The target is a bacterial carbon monoxide dehydrogenase, or possibly one domain of it.

Target sequence: MKIEGSYTFQAPREKVWTALLDPQIIAQCVPGCEGLKEVGPDQYEATMKIGIASVQGAYKGKIRIKDKRAPEHYVLSGEGTGGPGFMQGDVAIDLTEENGKTILKYSAEPKIGGLIAGLGQRMLGGVAKMMVEQFFKKVESLV

Starting binder: SPHSEEEEIEEALIFSIFFAQVMLFFLEEALYEVKEKLEESEEDDGEDERRERIEELEEMIPKVRKMRDRLIKLLKARQ

Co-folded model of the target and the binder:
């Protein structure tokens, strides 16, 4: 499954770059995220909590930033903890600036398995694009 | 059977339930926002696009919710 697209922020590139790499801002933009803790250079641990009816749990995920070229490019690499990491993939992020606005282009080819894959690739792709758009809208509101 | 294999299956179920719930939070927020914009603008040129977006979200949300609920049922059956 290949996911790619763009989002235009109504802000200069340096502000968008700073927001995207600020763990306090990113944690506010992911539902259920209680925090992002830097555990090494360009390495973060996300703590996610879920409470639905009688299902209680916490999930910890590892995030690594690779190939960082401030303020224009990075690759976000996600790794799971506490269970089989069945969602794998890198997200390439490219920023350009035009007329005081920032154009973000993203590209990913995630591998999704298990029971979630049962939604089908077309459904997962549509859901993923909508999640990404909502995420960037939330980040923009905090720029 | 090794405890690590059963623990891995249970952890995968918990992660899948969590991921489905995150999907639902984003989708429901998007639906709410599109419905709000439709009510604010009665003669906007983008009205048809907003209606199509609502239809897509109203198709996606029940399917994701059903999958989440199925995953919860599977997890509880193992406990």
């Amino acid at each position: 499954m290949k996911i790619e697209g763009s989002y235009t922020f109504q802000a200069p590139r340096e502000k968008v770059w700073t927001a995207l790499l600020d763990p306090q801002i990113i944690a506010q933009c992911v539902p259920g995220c209680e925090g992002l803790k830097e555990v090494g250079p360009d390495q973060y641990e996300a703590t996610m909590k879920i409470g639905i009816a009688s299902v209680q749990g916490a999930y910890k995920g590892k995030i690594r930033i690779k190939d960082k070229r401030a303020p224009e490019h990075y690759v976000l690499s996600g790794e799971g903890t506490g269970g089989p990491g069945f969602m794998q993939g890198d997200v390439a992020i490219d920023l350009t600036e035009e007329n005081g606005k920032t154009i973000l282009k993203y590209s990913a080819e995630p591998k999704i398995g298990g029971l979630i894959a049962g939604l089908g690739q077309r459904m997962l792709g549509g859901v993923a694009k909508m999640m990404v758009e909502q995420f960037f809208k939330k980040v923009e509101s905090l720029v | 059977s090794p405890h690590s294999e059963e623990e891995e299956i249970e952890e995968a179920l918990i992660f899948s339930i969590f991921f489905a719930q995150v999907m639902l939070f984003f989708l429901e927020e998007a639906l709410y926002e599109v419905k709000e914009k439709l009510e604010e603008s009665e003669e906007d040129d983008g009205e048809d696009e907003r209606r199509e977006r609502i239809e897509e979200l109203e198709e996606m949300i029940p399917k994701v919710r059903k999958m989440r609920d199925r995953l919860i049922k599977l997890l509880k059956a193992r406990q």

All structures and binding effects here are computed, and would take experiments to confirm.

We begin with L27->Y and K37->E in the binder's first helix, which together seem to hurt predicted binding badly. L27 lies against the target's V127 and M130, and K37 sits near the target's K137. Reversing that charge looks favorable, yet the mutant has no reliable placement on the target. The tyrosine may be too bulky, and we keep the starting design as the parent sequence.

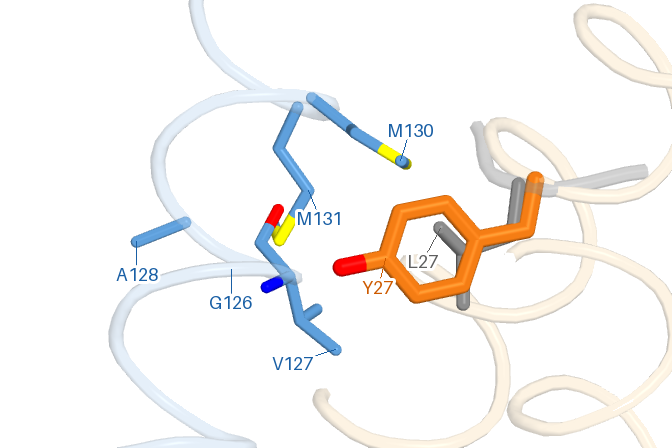
L27->Y is overlaid on the parent's pose near target V127 and M130, with the old side chain gray, the new one orange and target residues blue. Only one of the repeated predictions is pictured each time, with dashes for its possible hydrogen bonds; a bond that most other predictions lack is treated as absent in the text.

With S16->W, F26->M and E33->L present, the binder's hold is expected to loosen. W16 gains a hydrogen bond to the backbone of target G85. But M26 loses the phenylalanine's contacts with target Q134 and F135, and L33 cannot make the glutamate's hydrogen bond to Q134 or salt bridge to target K137. Those losses may outweigh the gain.

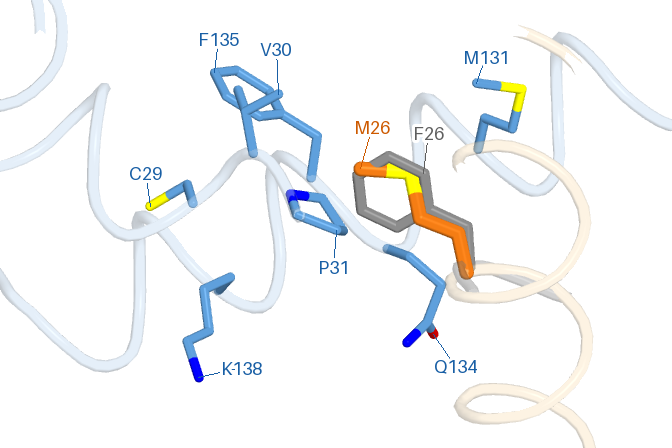
F26->M is shown with target P31, M131, Q134 and F135.

Next come A30->D and E33->N, also in the first helix, and they sharply weaken predicted binding. D30 touches the target's Q134, as the alanine did, but brings a charge to that contact. The shorter, neutral N33 only grazes the target's K137, so we again lose the polar links of E33.

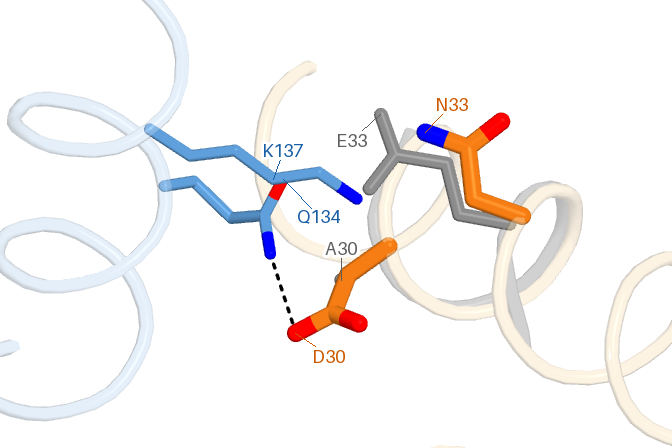
A30->D and E33->N are shown with target Q134 and K137.

The F18->A, F25->L and F26->S mutant should bind about as avidly as the parent sequence, which we retain. A18 keeps target I50 but loses M48, L25 still meets target P31, and S26 reaches only target M131. Removing so much aromatic surface ought to cost something, and the contacts don't explain why it doesn't.

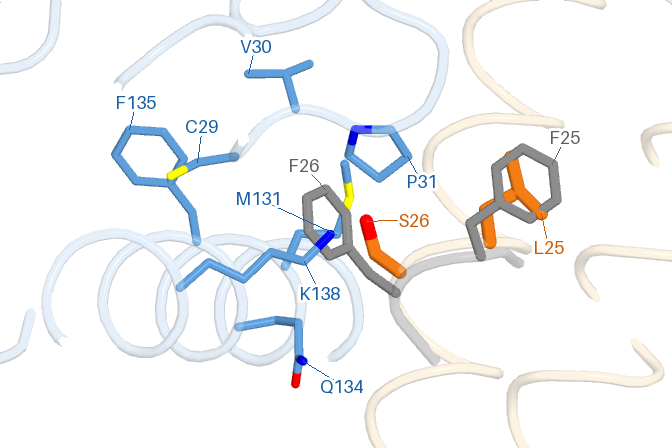
F26->S and F25->L are shown with target P31, M131, Q134 and F135.

For the M23->L and L74->V variant, the computed grip is looser than before. L23 still meets the target's V127 and M131, while V74, in the second helix, loses a marginal contact with the target's L115. Perhaps flexible methionine fits this hydrophobic patch better than branched leucine.

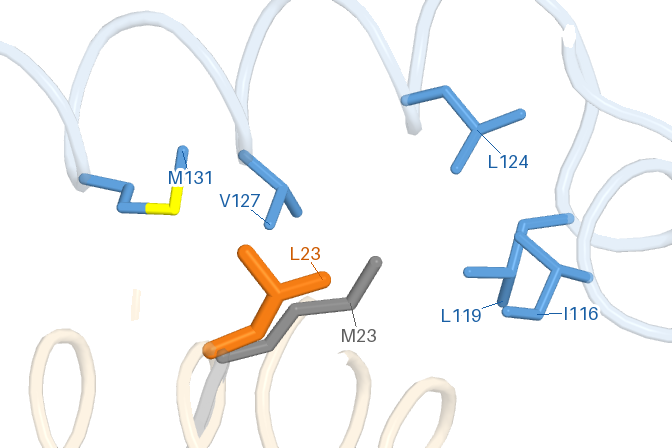
M23->L is shown with target I116, L119, V127 and M131.

Bearing M23->R and A30->L, the binder is predicted to bind much less strongly. No convincing complex emerges, so we reason from the old contacts. Arginine would put a charge against the target's nonpolar V127 and M131, and leucine might crowd the target's Q134.

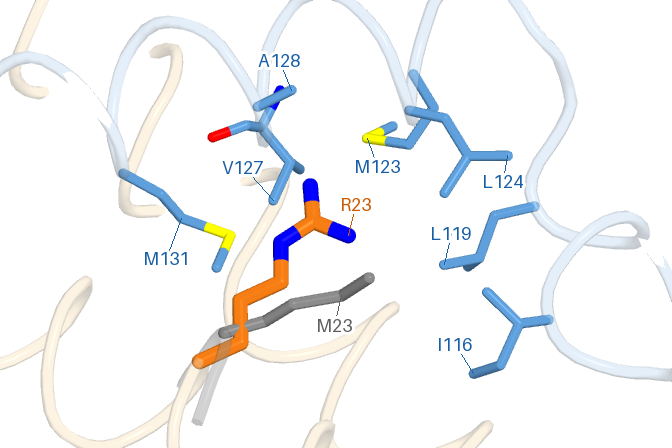
M23->R is overlaid on the parent's pose near target L119, V127 and M131.

The combination of F18->Y, A20->W and K37->Q seems to hurt considerably in the prediction. Y18 hydrogen-bonds to the backbone of target P31 but leaves I50, W20 reaches target I116 and L119, and Q37 removes a like-charge pairing. Elsewhere, binder S16 and E56 lose their contacts, suggesting that the added bulk shifts the helices.

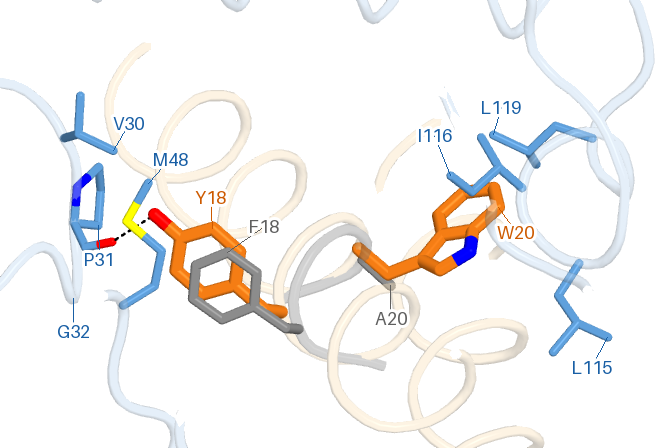
F18->Y and A20->W are shown with target P31, M48, I116 and L119.

Given F19->H, F26->G and L27->M, the modelled hold loosens greatly. H19 keeps the target's M87 and I116, and M27 keeps the target's V127 and M130, but G26 gives up nearly all its packing. Serine was tolerated there, so glycine's tendency to destabilize helices, or a polar histidine among hydrophobic partners, may be the better explanation.

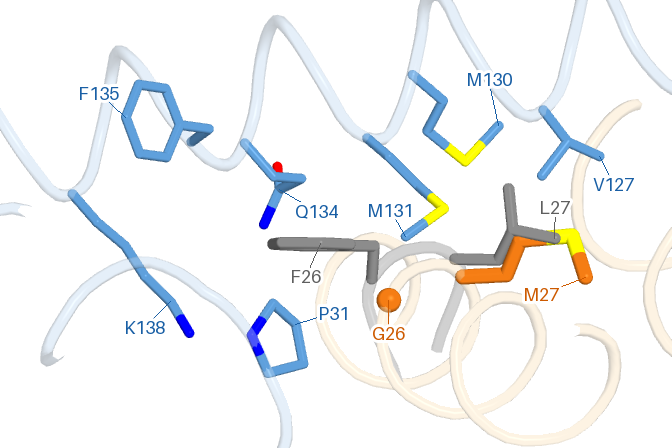
F26->G and L27->M are shown with target P31, V127, M130 and M131.

Now take F19->W and L71->F, one in each helix, which leave predicted binding about as it is. W19 keeps target M87 and trades I116 for packing and a hydrogen bond with target Y59. F71 rests on target L115, as the leucine did. Both sites appear to accept a larger ring without benefit, so the parent sequence stays.

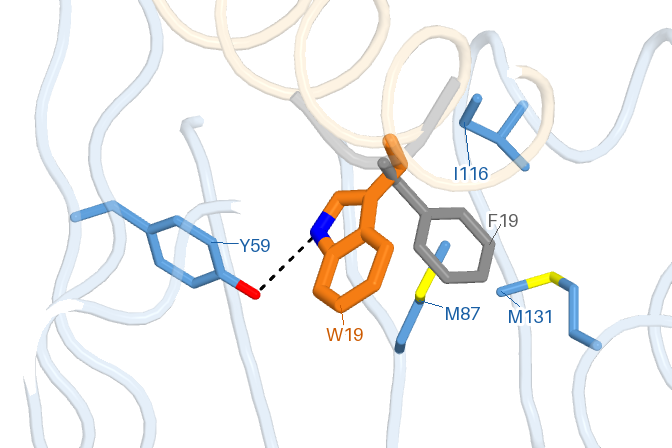
F19->W is shown with target Y59, M87 and I116.

The I14->K and M60->Y mutant should bind more avidly than the parent sequence. I14 had no lasting contact, whereas lysine, with its long hydrocarbon stem, lies against the target's Y59. In the second helix, Y60 covers the same target residues as the methionine: M123, G126, V127 and M130. A flat ring may suit the space over that glycine, though we cannot divide the credit. Both mutations enter the parent sequence.

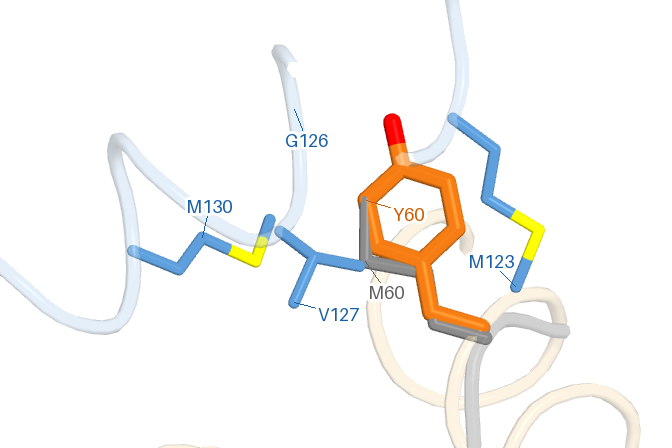
M60->Y is shown with target M123, G126, V127 and M130.

In the A12->D, F18->A and V22->I variant, the predicted grip is tighter than before. Position 12, out of steady contact in the parent sequence, now packs against target P84, G114 and L115. Its backbone hydrogen-bonds to that of target G82, and it also bonds to the L115 backbone, an exposed kind of site that often suits aspartate. A18 releases target M48, while I22 picks up M48 and I50, plausibly using the vacated space. We carry all three forward.

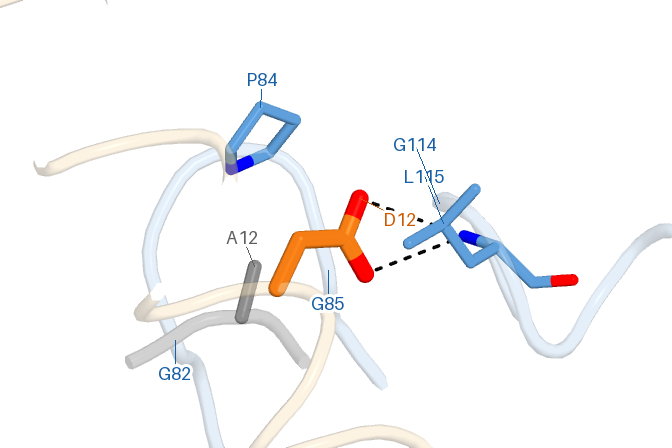
A12->D is shown with target G82, P84, G114 and L115.

Carrying F19->V, E29->N and S41->E, the binder is expected to bind with roughly unchanged strength, and we pass over this mutant. V19 loses target I112 but keeps M87 and I116, and E41 sits in a loop without contacting the target. N29 gives up a hydrogen bond to target Q134 and a salt bridge to target K138, so those links seem dispensable.

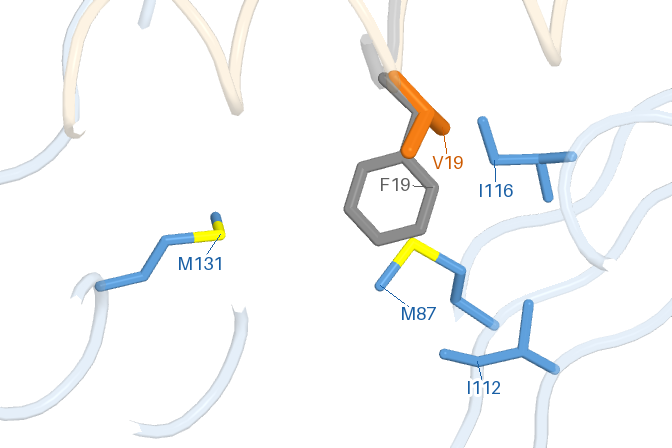
F19->V is shown with target M87, I112 and I116.

Changing F26->I, E56->I and L71->A seems to hurt predicted binding. I26 gains target M130 but loses P31 and F135, I56 drops away from M130, and A71 scarcely reaches target L115. Binder D12 also loses its hydrogen bond to L115, so the cost may be spread across the interface.

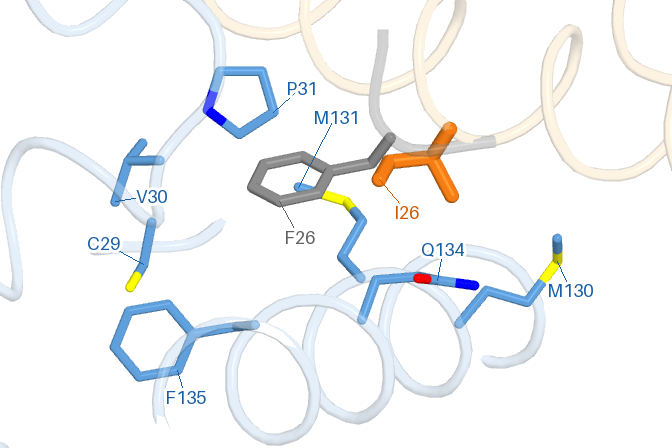
F26->I is shown with target P31, M130, M131 and F135.

Provided S16->I, M23->F and L57->M are present, the hold is predicted to loosen drastically, with no dependable binding arrangement. In the parent sequence, S16 hydrogen-bonds to the backbone of target I116, M23 nestles among target I116, L119, V127 and M131, and L57 meets target M130. Isoleucine lacks serine's hydroxyl, and a rigid ring may not fit at 23.

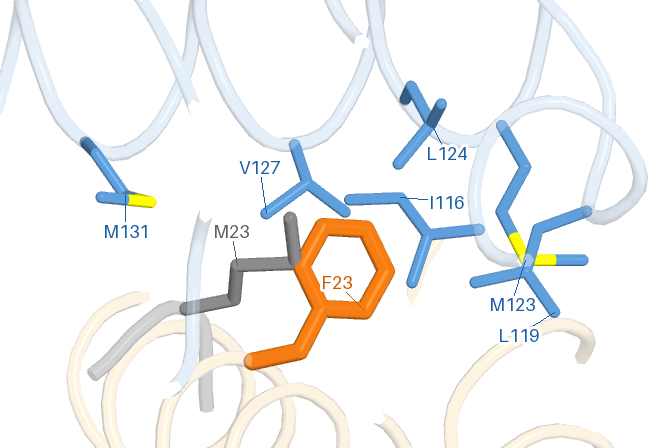
M23->F is overlaid on the parent's pose near target I116, L119, V127 and M131.

Here are D12->Y and F26->W, both in the first helix, and they greatly weaken computed binding. W26 keeps the phenylalanine's partners and adds target V30. Y12 retains the bond to target L115 but loses the one to G82, while binder E8 and L13 lose their contacts. The large rings may be prying the helix out of position.

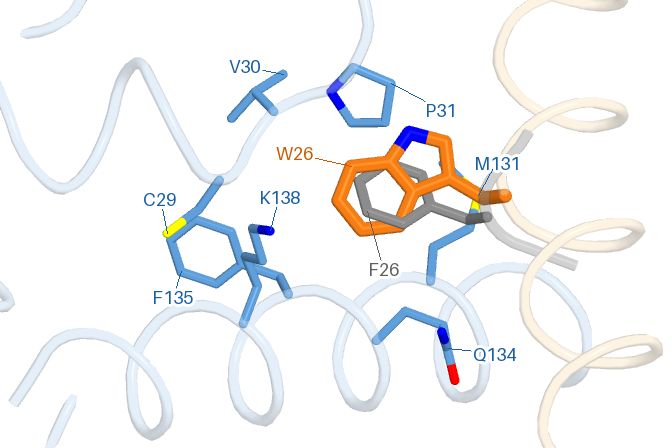
F26->W is shown with target V30, P31, M131 and F135.

The E58->Q and M67->F mutant should bind much as the parent sequence does, and is not adopted. Position 58 has no steady target contact either way. F67 adds target I116 to G118 and L119, but binder L71 and I72 each lose packing, which may cancel the gain.

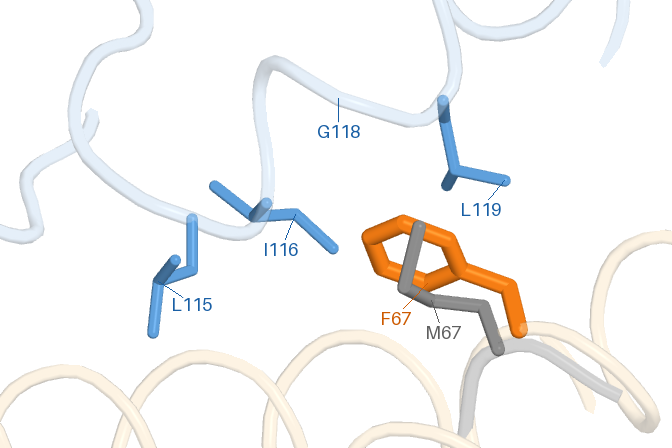
M67->F is shown with target I116, G118 and L119.

For the A18->L, L57->I and L71->F variant, the predicted grip is far looser, and no trustworthy complex forms. F71 was tolerated earlier, which directs suspicion elsewhere. Leucine at 18, facing target I50 and Y59, may compete for space with binder I22, and branched I57 may sit poorly against target M130.

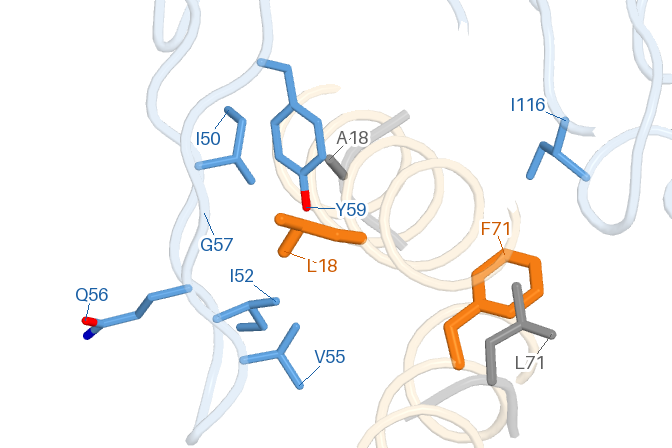
A18->L and L71->F are overlaid on the parent's pose near target I50, V55, Y59 and I116.

Bearing E11->A and M67->F, the binder shows essentially unchanged predicted strength. A11 only brushes target G82, where the glutamate packed. F67 again gains target I116 while binder L71 loses target L115, apparently an even trade, so we keep the parent sequence.

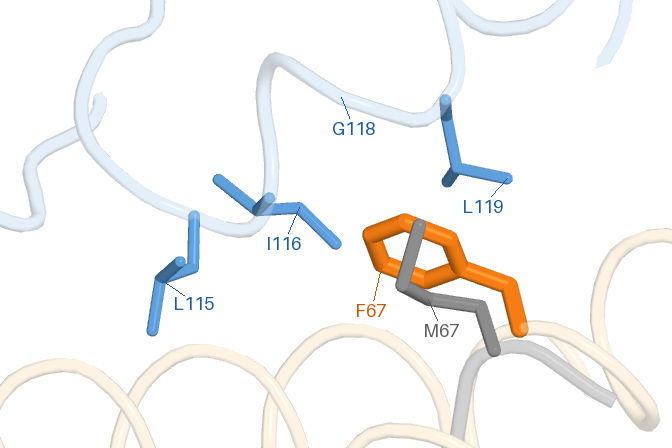
M67->F is shown with target L115, I116, G118 and L119.

The best design overall carries A12->D, I14->K, F18->A, V22->I and M60->Y, and is predicted to bind better than the start.

Final binder: SPHSEEEEIEEDLKFSIAFAQIMLFFLEEALYEVKEKLEESEEDDGEDERRERIEELEEYIPKVRKMRDRLIKLLKARQ

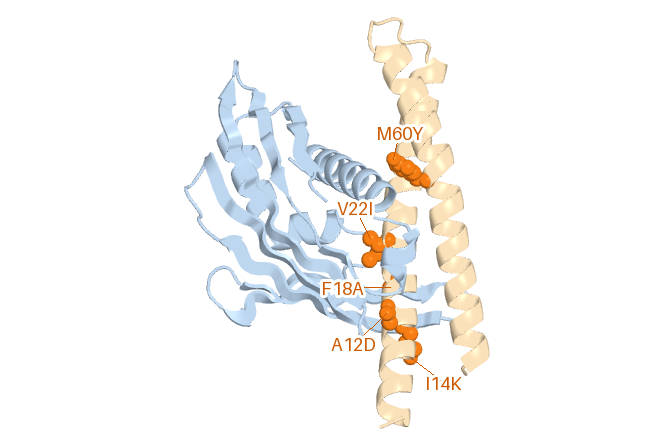
The final complex shows the target in pale blue, the binder in pale orange and the changed side chains as orange spheres.

So what does this target want? The predictions favor a hydrophobic face, with binder F15, F19, M23, F26 and L27 in the first helix, and L57, Y60, M67 and L71 in the second, covering target residues such as M87, L115, I116, V127, M130 and M131. They favor methionine at 23, and a small residue at 18 paired with isoleucine at 22. Positions 19, 67 and 71 tolerate some hydrophobic alternatives.

Around that face, they favor D12 and S16 bonding to the target's backbone, K14 along target Y59, and E33 reaching target Q134 and K137. They disfavor charge at 23 or 30, glycine at 26, and large rings at 12, 16, 20, 23 and 27. Since every mutation came with others, these preferences are inferences, but the predictions repeatedly show that extra bulk and new contacts need not improve the fit.